Biochemist: The target is 5-carboxymethyl-2-hydroxymuconate isomerase from Acidimicrobiales, with this sequence: MPHITIEFSANTCSTMGGPTDIDGLVDAVHDAAISSGLASVDALRTRAVGRNHVAIADRHADNRFIAVIARIGPGRSTEQKKQLADVLIDAVEGFIGVEAASTTMLSSEVQEIESEFRVNRNGVRDRMIERNGG

The binder is a nanobody, numbered sequentially along its chain, that starts as: QWQLVESGGGLVQAGGSLRLSCTASGFTYEIFSMGWYRQTAGNEREWVAFITSSGFAYYADSVKGRFTISRDNAKNTVYLQMNSLKPEDTAVYYCAALAYPDSSGYSLEQYWGQGTPVTVSS

The two are predicted to dock like this:
């Protein structure tokens, strides 16, 4: 049951004068996660949240950050979790491009959540079955 | 019904090159991604690379800069160009495809080829 959160400094966003189309970034990260085989399309939720009140390193006005956090259930190996973190940060870097990356602190991390503390009620899966099975 | 047919493996000296190919057929649904894994005796399969249907390629750190994955969507074929091969690249290479199973449209599954051996000699 994976959740992906893309947290970014607001000066990243193109509607705030930054270099990045946030909706496009969300799509790129979502697609990379699914295509890796490590996130189920029927359960994956990807979102972005901008931060207006930040201090980044030496506080130069050009400094940005984008942090990607994936919360997953148990059962994946260490290598699978490393692969997911690598794929996510590569998807971000590839989408934003070399110039934007040169002034952006990028990070990714994978957090495992114990099954006992997760509750899921997923009506979307039923709708996907209907659309594919008729 | 579905098939993944690999080719291009073999014996090569260190520093050499090989090109693997894998053709997918018989899948009911469009394939979301295709890629390569490799396995040495006594170890789990290791991810090498995958490419999306849109052409975005992703690589494991151990092969970045040496291997290139590409896809011919018209032929449902993926290629792995392996350059600057090292003895550490010796493995059985498995083609993988990520697609919906015939019996279910809500959960993607990984489908595997039979594997093609690659040996890189010192």
């Amino acid at each position: 049951m994976p959740h992906i959160t893309i947290e970014f400094s607001a000066n990243t966003c193109s509607t705030m004068g930054g270099p990045t189309d946030i909706d496009g970034l969300v799509d790129a990260v979502h697609d990379a996660a699914i295509s890796s085989g490590l996130a189920s399309v029927d359960a994956l939720r990807t979102r972005a949240v901008g931060r207006n009140h930040v201090a980044i390193a030496d506080r130069h006005a050009d400094n940005r950050f984008i942090a990607v956090i994936a919360r997953i259930g148990p059962g994946r190996s260490t290598e699978q979790k490393k692969q997911l973190a690598d794929v996510l940060i590569d998807a971000v870097e590839g989408f934003i491009g070399v110039e934007a990356a040169s002034t952006t602190m990028l990070s990714s991390e994978v957090q495992e959540i114990e099954s006992e503390f997760r509750v899921n009620r997923n009506g979307v899966r039923d709708r996907m079955i209907e659309r594919n099975g008729g | 019904q579905w098939q993944l047919v690999e080719s291009g493996g073999g014996l090569v000296q260190a520093g050499g090159s090989l090109r693997l190919s894998c053709t997918a057929s018989g899948f009911t649904y469009e394939i979301f991604s295709m890629g390569w894994y490799r396995q040495t005796a006594g170890n789990e399969r290791e991810w090498v690379a995958f490419i999306t249907s849109s052409g975005f390629a992703y690589y494991a750190d151990s092969v970045k800069g040496r291997f290139t994955i590409s896809r011919d969507n018209a032929k449902n074929t993926v290629y792995l160009q392996m350059n600057s091969l090292k003895p550490e690249d010796t493995a059985v290479y498995y083609c993988a495809a990520l697609a919906y199973p015939d019996s279910s449209g809500y959960s993607l599954e990984q489908y595997w080829g039979q594997g093609t051996p690659v040996t890189v000699s010192s």

Where does it sit?

Structural biologist: On a mostly helical surface, around target residues A32 to D42, Q83 to A91 and R125 to N132. All structures and outcomes here are computed predictions, plausible but unconfirmed by measurement.

Biochemist: The binder's S33, in CDR1, rests against target S35 and hydrogen-bonds to its backbone. How does S33P change affinity?

Structural biologist: It is predicted to lower it sharply, and no reliable binding arrangement emerges. Proline lacks the hydroxyl and constrains the backbone, either of which could be responsible.

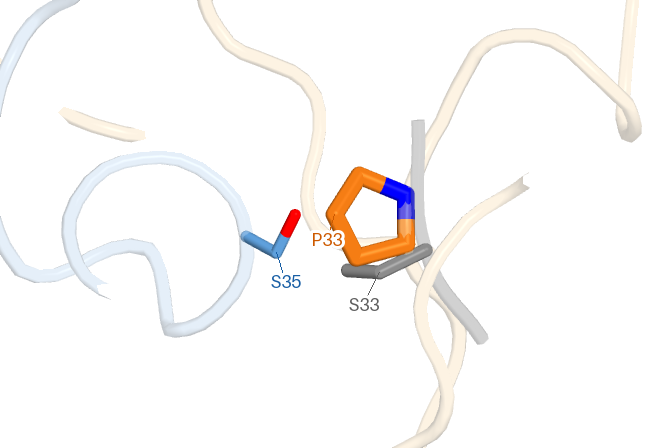
S33P overlaid on the baseline pose near target S35, with the old side chain gray, the new one orange and target residues blue. Dashes in these pictures mark polar contacts in a single prediction; the discussion ignores those that don't recur across predictions.

Biochemist: In CDR3, Q110 has no consistent target contact. How does Q110F stack up against the baseline?

Structural biologist: Ahead on predicted binding, so it becomes the baseline. F110 lies against target G37, where the absence of a side chain probably leaves room for a flat ring.

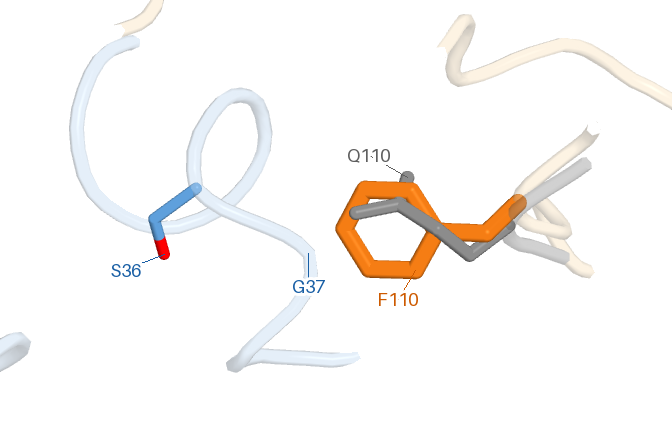
Q110F beside target S36 and G37.

Biochemist: F32 in CDR1 touches target I34. Does F32Y hurt binding?

Structural biologist: No, it is predicted to help, and it carries forward. Y32 keeps I34, reaches target S35 and hydrogen-bonds to target D31. The added hydroxyl seems to give that carboxylate a partner without sacrificing ring packing.

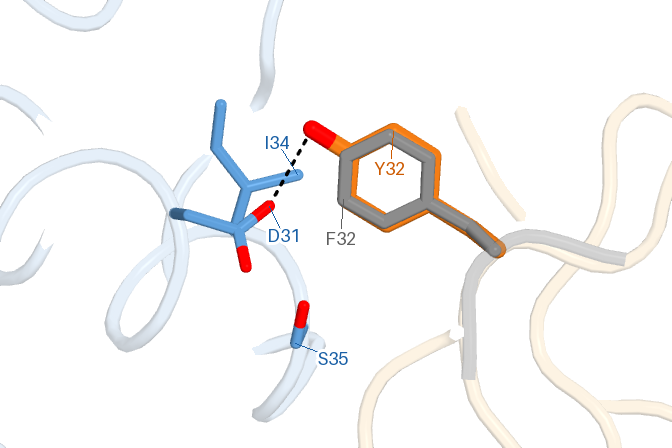
F32Y with target D31, I34 and S35.

Biochemist: Back to binder S33 and its bond to the target's S35 backbone. What does S33A do to affinity?

Structural biologist: Predicted affinity falls steeply, and the binder's placement becomes uncertain. Alanine removes the hydroxyl without proline's constraint, so the lost hydrogen bond plausibly explains both mutants.

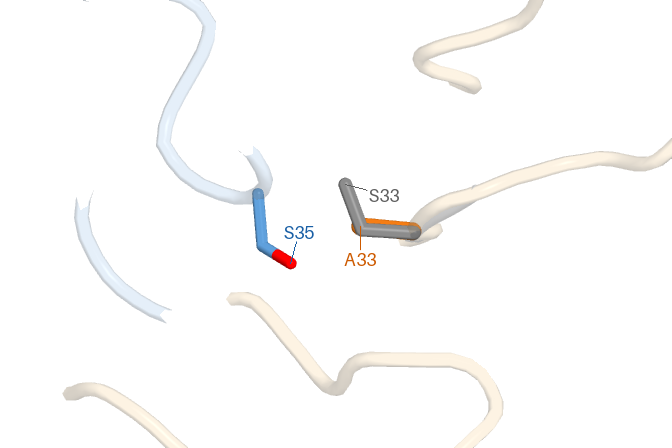
S33A overlaid on the baseline pose near target S35.

Biochemist: The binder's F110 covers target G37. How does F110S compare with the baseline?

Structural biologist: Far behind in modelled binding, with no dependable pose. Serine is probably too small to cover that patch, though this is a partial explanation, since the original glutamine docks without the contact.

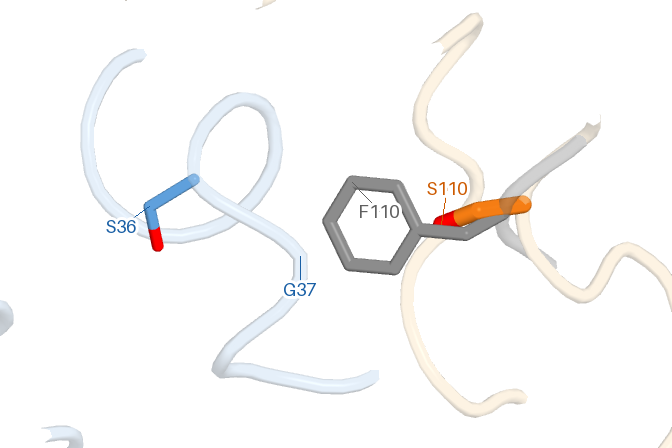
F110S overlaid on the baseline pose near target S36 and G37.

Biochemist: T52 in CDR2 leans on target S35 in this baseline. Does T52E hurt binding?

Structural biologist: Yes, badly, in the prediction, which leaves the new contacts unresolved. A longer, negatively charged side chain may crowd the helix or repel nearby target D31.

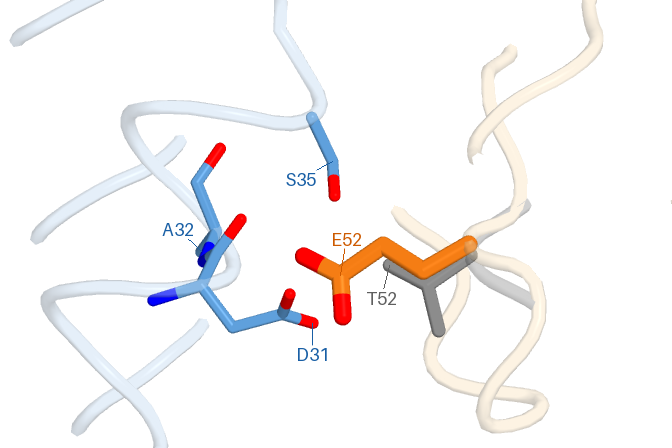
T52E overlaid on the baseline pose near target D31, A32 and S35.

Biochemist: Y58, also in CDR2, contacts target A32, V87, D90 and A91. How does Y58N affect affinity?

Structural biologist: A large drop is expected, and the complex has no clear geometry. The ring bridges two helical stretches over a largely nonpolar patch, which small, polar asparagine probably cannot do.

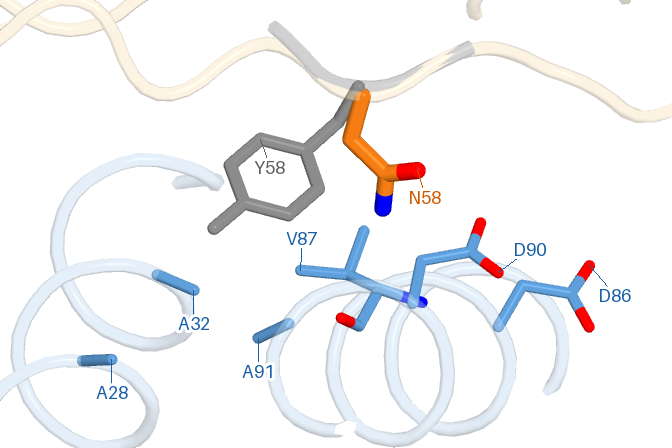
Y58N overlaid on the baseline pose near target A32, V87, D90 and A91.

Biochemist: Binder T52 meets target S35, Y59 in CDR2 grazes target D90, and binder F110 covers target G37. Where does T52N+Y59R+F110Y stand against the baseline?

Structural biologist: Far behind on computed binding, without a trustworthy pose. Disturbed packing around S35 and G37 is possible, but no single mutation can be blamed.

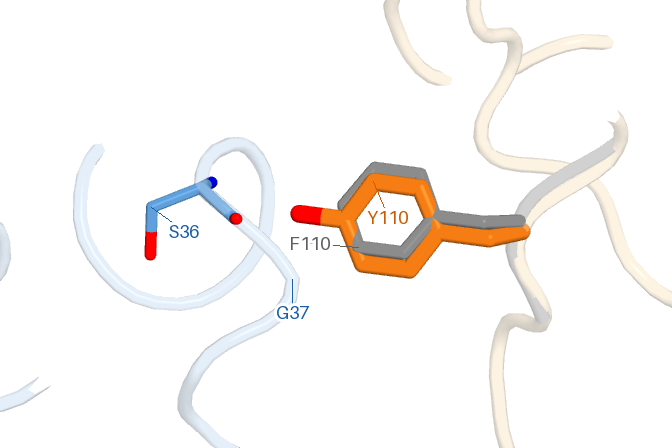
F110Y from the combined mutant, overlaid on the baseline pose near target S36 and G37.

Biochemist: The binder's Y32 hydrogen-bonds to target D31 and touches I34 and S35. Does Y32H harm binding?

Structural biologist: Yes, the predicted loss is large, and the docking is uncertain. Histidine is shorter and more polar, so it may neither reach D31 nor cover I34 as well.

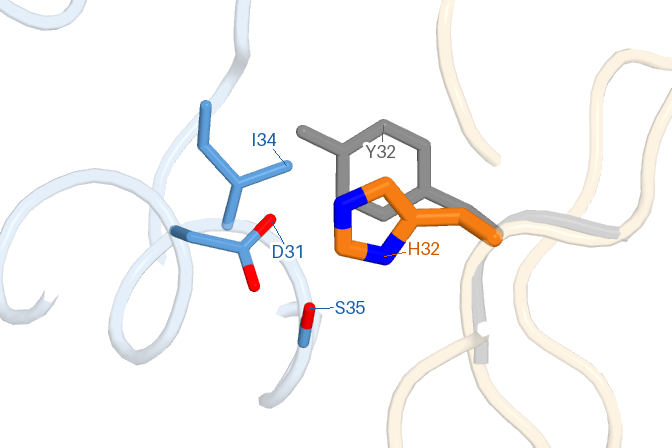
Y32H overlaid on the baseline pose near target D31, I34 and S35.

Biochemist: L108 in CDR3 contacts target V41 in the starting design, but only brushes target I34 in this baseline. How does L108G change affinity?

Structural biologist: It greatly lowers predicted affinity, leaving no convincing pose. So light a contact doesn't explain that; perhaps glycine makes the loop too flexible.

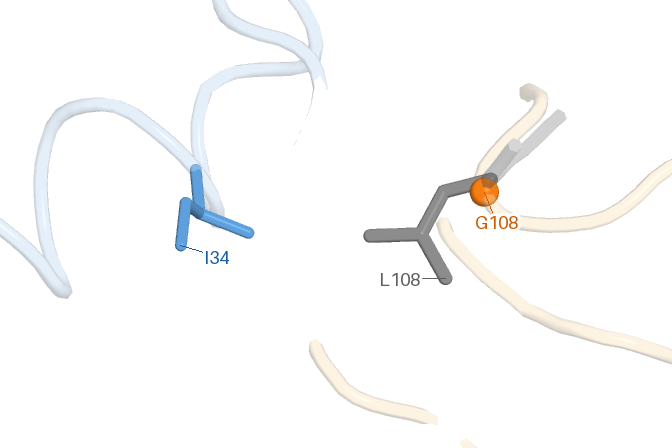
L108G overlaid on the baseline pose near target I34.

Biochemist: L98 in CDR3 sits against target S35 and G37. How does L98S measure up?

Structural biologist: Far behind the baseline in predicted binding, with no well-defined interface. Small, polar serine probably leaves a gap where leucine fills the space between the proteins.

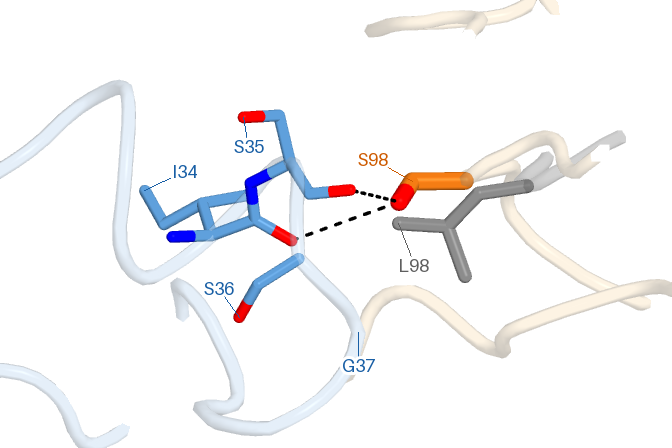
L98S with target I34, S35, S36 and G37.

Biochemist: Y106 in CDR3 touches target D42, R125 and I129. Does Y106L hurt binding?

Structural biologist: No, modelled binding improves, making this the baseline. L106 keeps those neighbours, adds target M128 and forms a backbone-to-backbone hydrogen bond with D42. Binder S104 also gains a backbone hydrogen bond to target N132. The smaller side chain may let the loop settle closer.

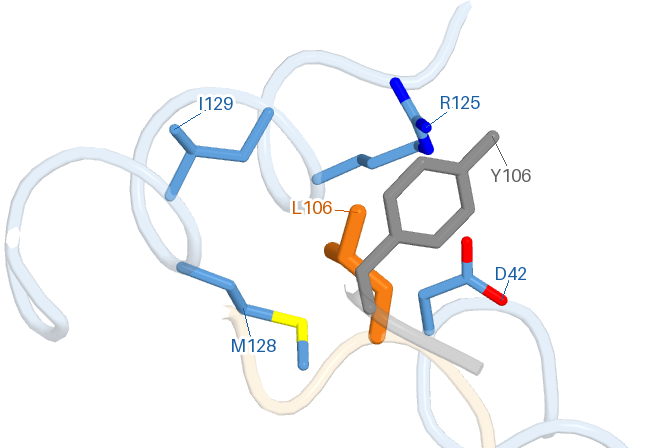
Y106L with target D42, R125, M128 and I129.

Biochemist: In that loop, P101 has no persistent contact, S104 has the N132 bond, and L106 has the contacts just described. What does P101S+S104Y+L106V do to affinity?

Structural biologist: It is predicted to raise it, and all three carry forward. S101 still lacks a steady partner. Y104 keeps the N132 bond and lies against target I129 and G134. V106 touches target D42, R125 and M128, but gives up I129 and the D42 bond. Binder T52 regains contact with target S35. Broader coverage may be the benefit, though the mutations' contributions can't be separated.

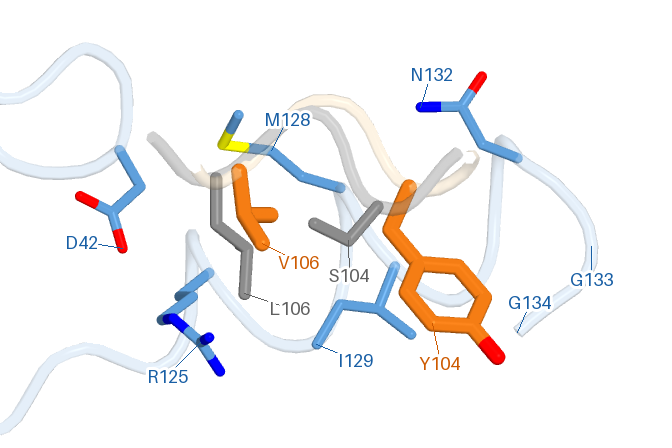
S104Y+L106V with target D42, R125, M128, I129, N132 and G134.

Biochemist: Binder Y32 still bonds to target D31 and rests on I34 and S35. How does Y32Q fare against the baseline?

Structural biologist: Far behind in computed binding. Yet Q32 keeps those contacts and adds a hydrogen bond to S35. Binder Y104 gains packing against target N132 and G133, while binder L108 loses target V41. These changes don't readily explain so large a drop. A rigid, six-membered ring may simply fit better than a flexible amide.

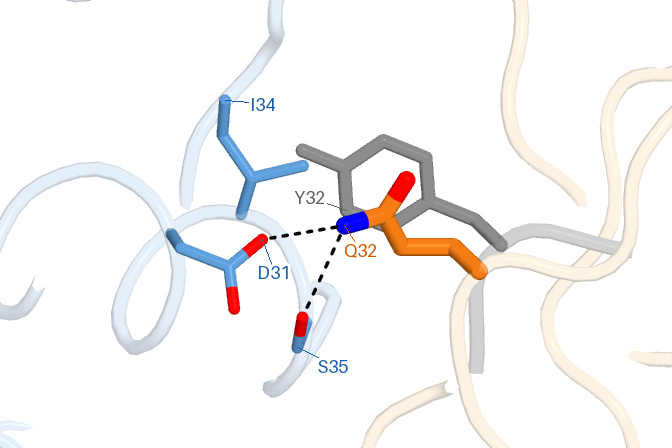
Y32Q with target D31, I34 and S35.

Biochemist: Binder Y58 spans target A32, V87, D90 and A91. Does Y58F hurt binding?

Structural biologist: No, predicted binding is essentially unchanged, and the baseline keeps tyrosine. F58 touches the same residues, although binder T52 loses target S35. Together with Y58N, this suggests that the ring matters and the hydroxyl is dispensable.

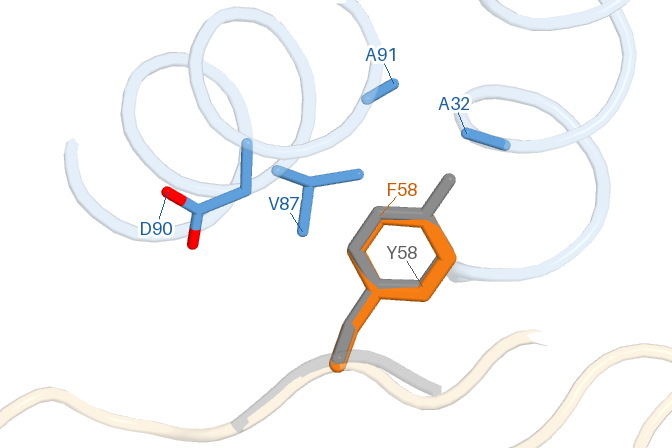
Y58F with target A32, V87, D90 and A91.

Biochemist: Which design is best overall?

Structural biologist: The one carrying F32Y+P101S+S104Y+Y106V+Q110F. It is predicted to bind far better than the starting design, with a confidently modelled interface: QWQLVESGGGLVQAGGSLRLSCTASGFTYEIYSMGWYRQTAGNEREWVAFITSSGFAYYADSVKGRFTISRDNAKNTVYLQMNSLKPEDTAVYYCAALAYSDSYGVSLEFYWGQGTPVTVSS

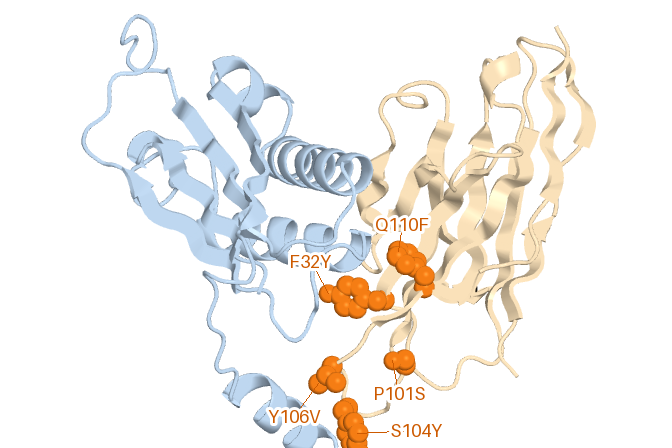
The final complex, with the target pale blue, the binder pale orange and side chains that differ from the start as orange spheres.

Biochemist: What does this target want from a binder?

Structural biologist: The predictions favor close coverage of target D31 to G37. On the binder, that means tyrosine at 32 for both ring and hydroxyl, serine at 33 for its bond to the target backbone, threonine at 52, leucine at 98 and phenylalanine at 110.

Around target V87, they favor an aromatic ring at binder position 58. Binder W47 and F50 also pack there, and binder K64 forms a salt bridge with target D90, though no mutant probes these. Toward the target's C-terminus, they favor an aliphatic side chain at binder position 106, with valine supported only alongside S101 and Y104.

They argue against removing the hydroxyl at 33, putting histidine or glutamine at 32, glutamate at 52 or glycine at 108, and replacing the bulky side chains at 58, 98 or 110 with small polar ones.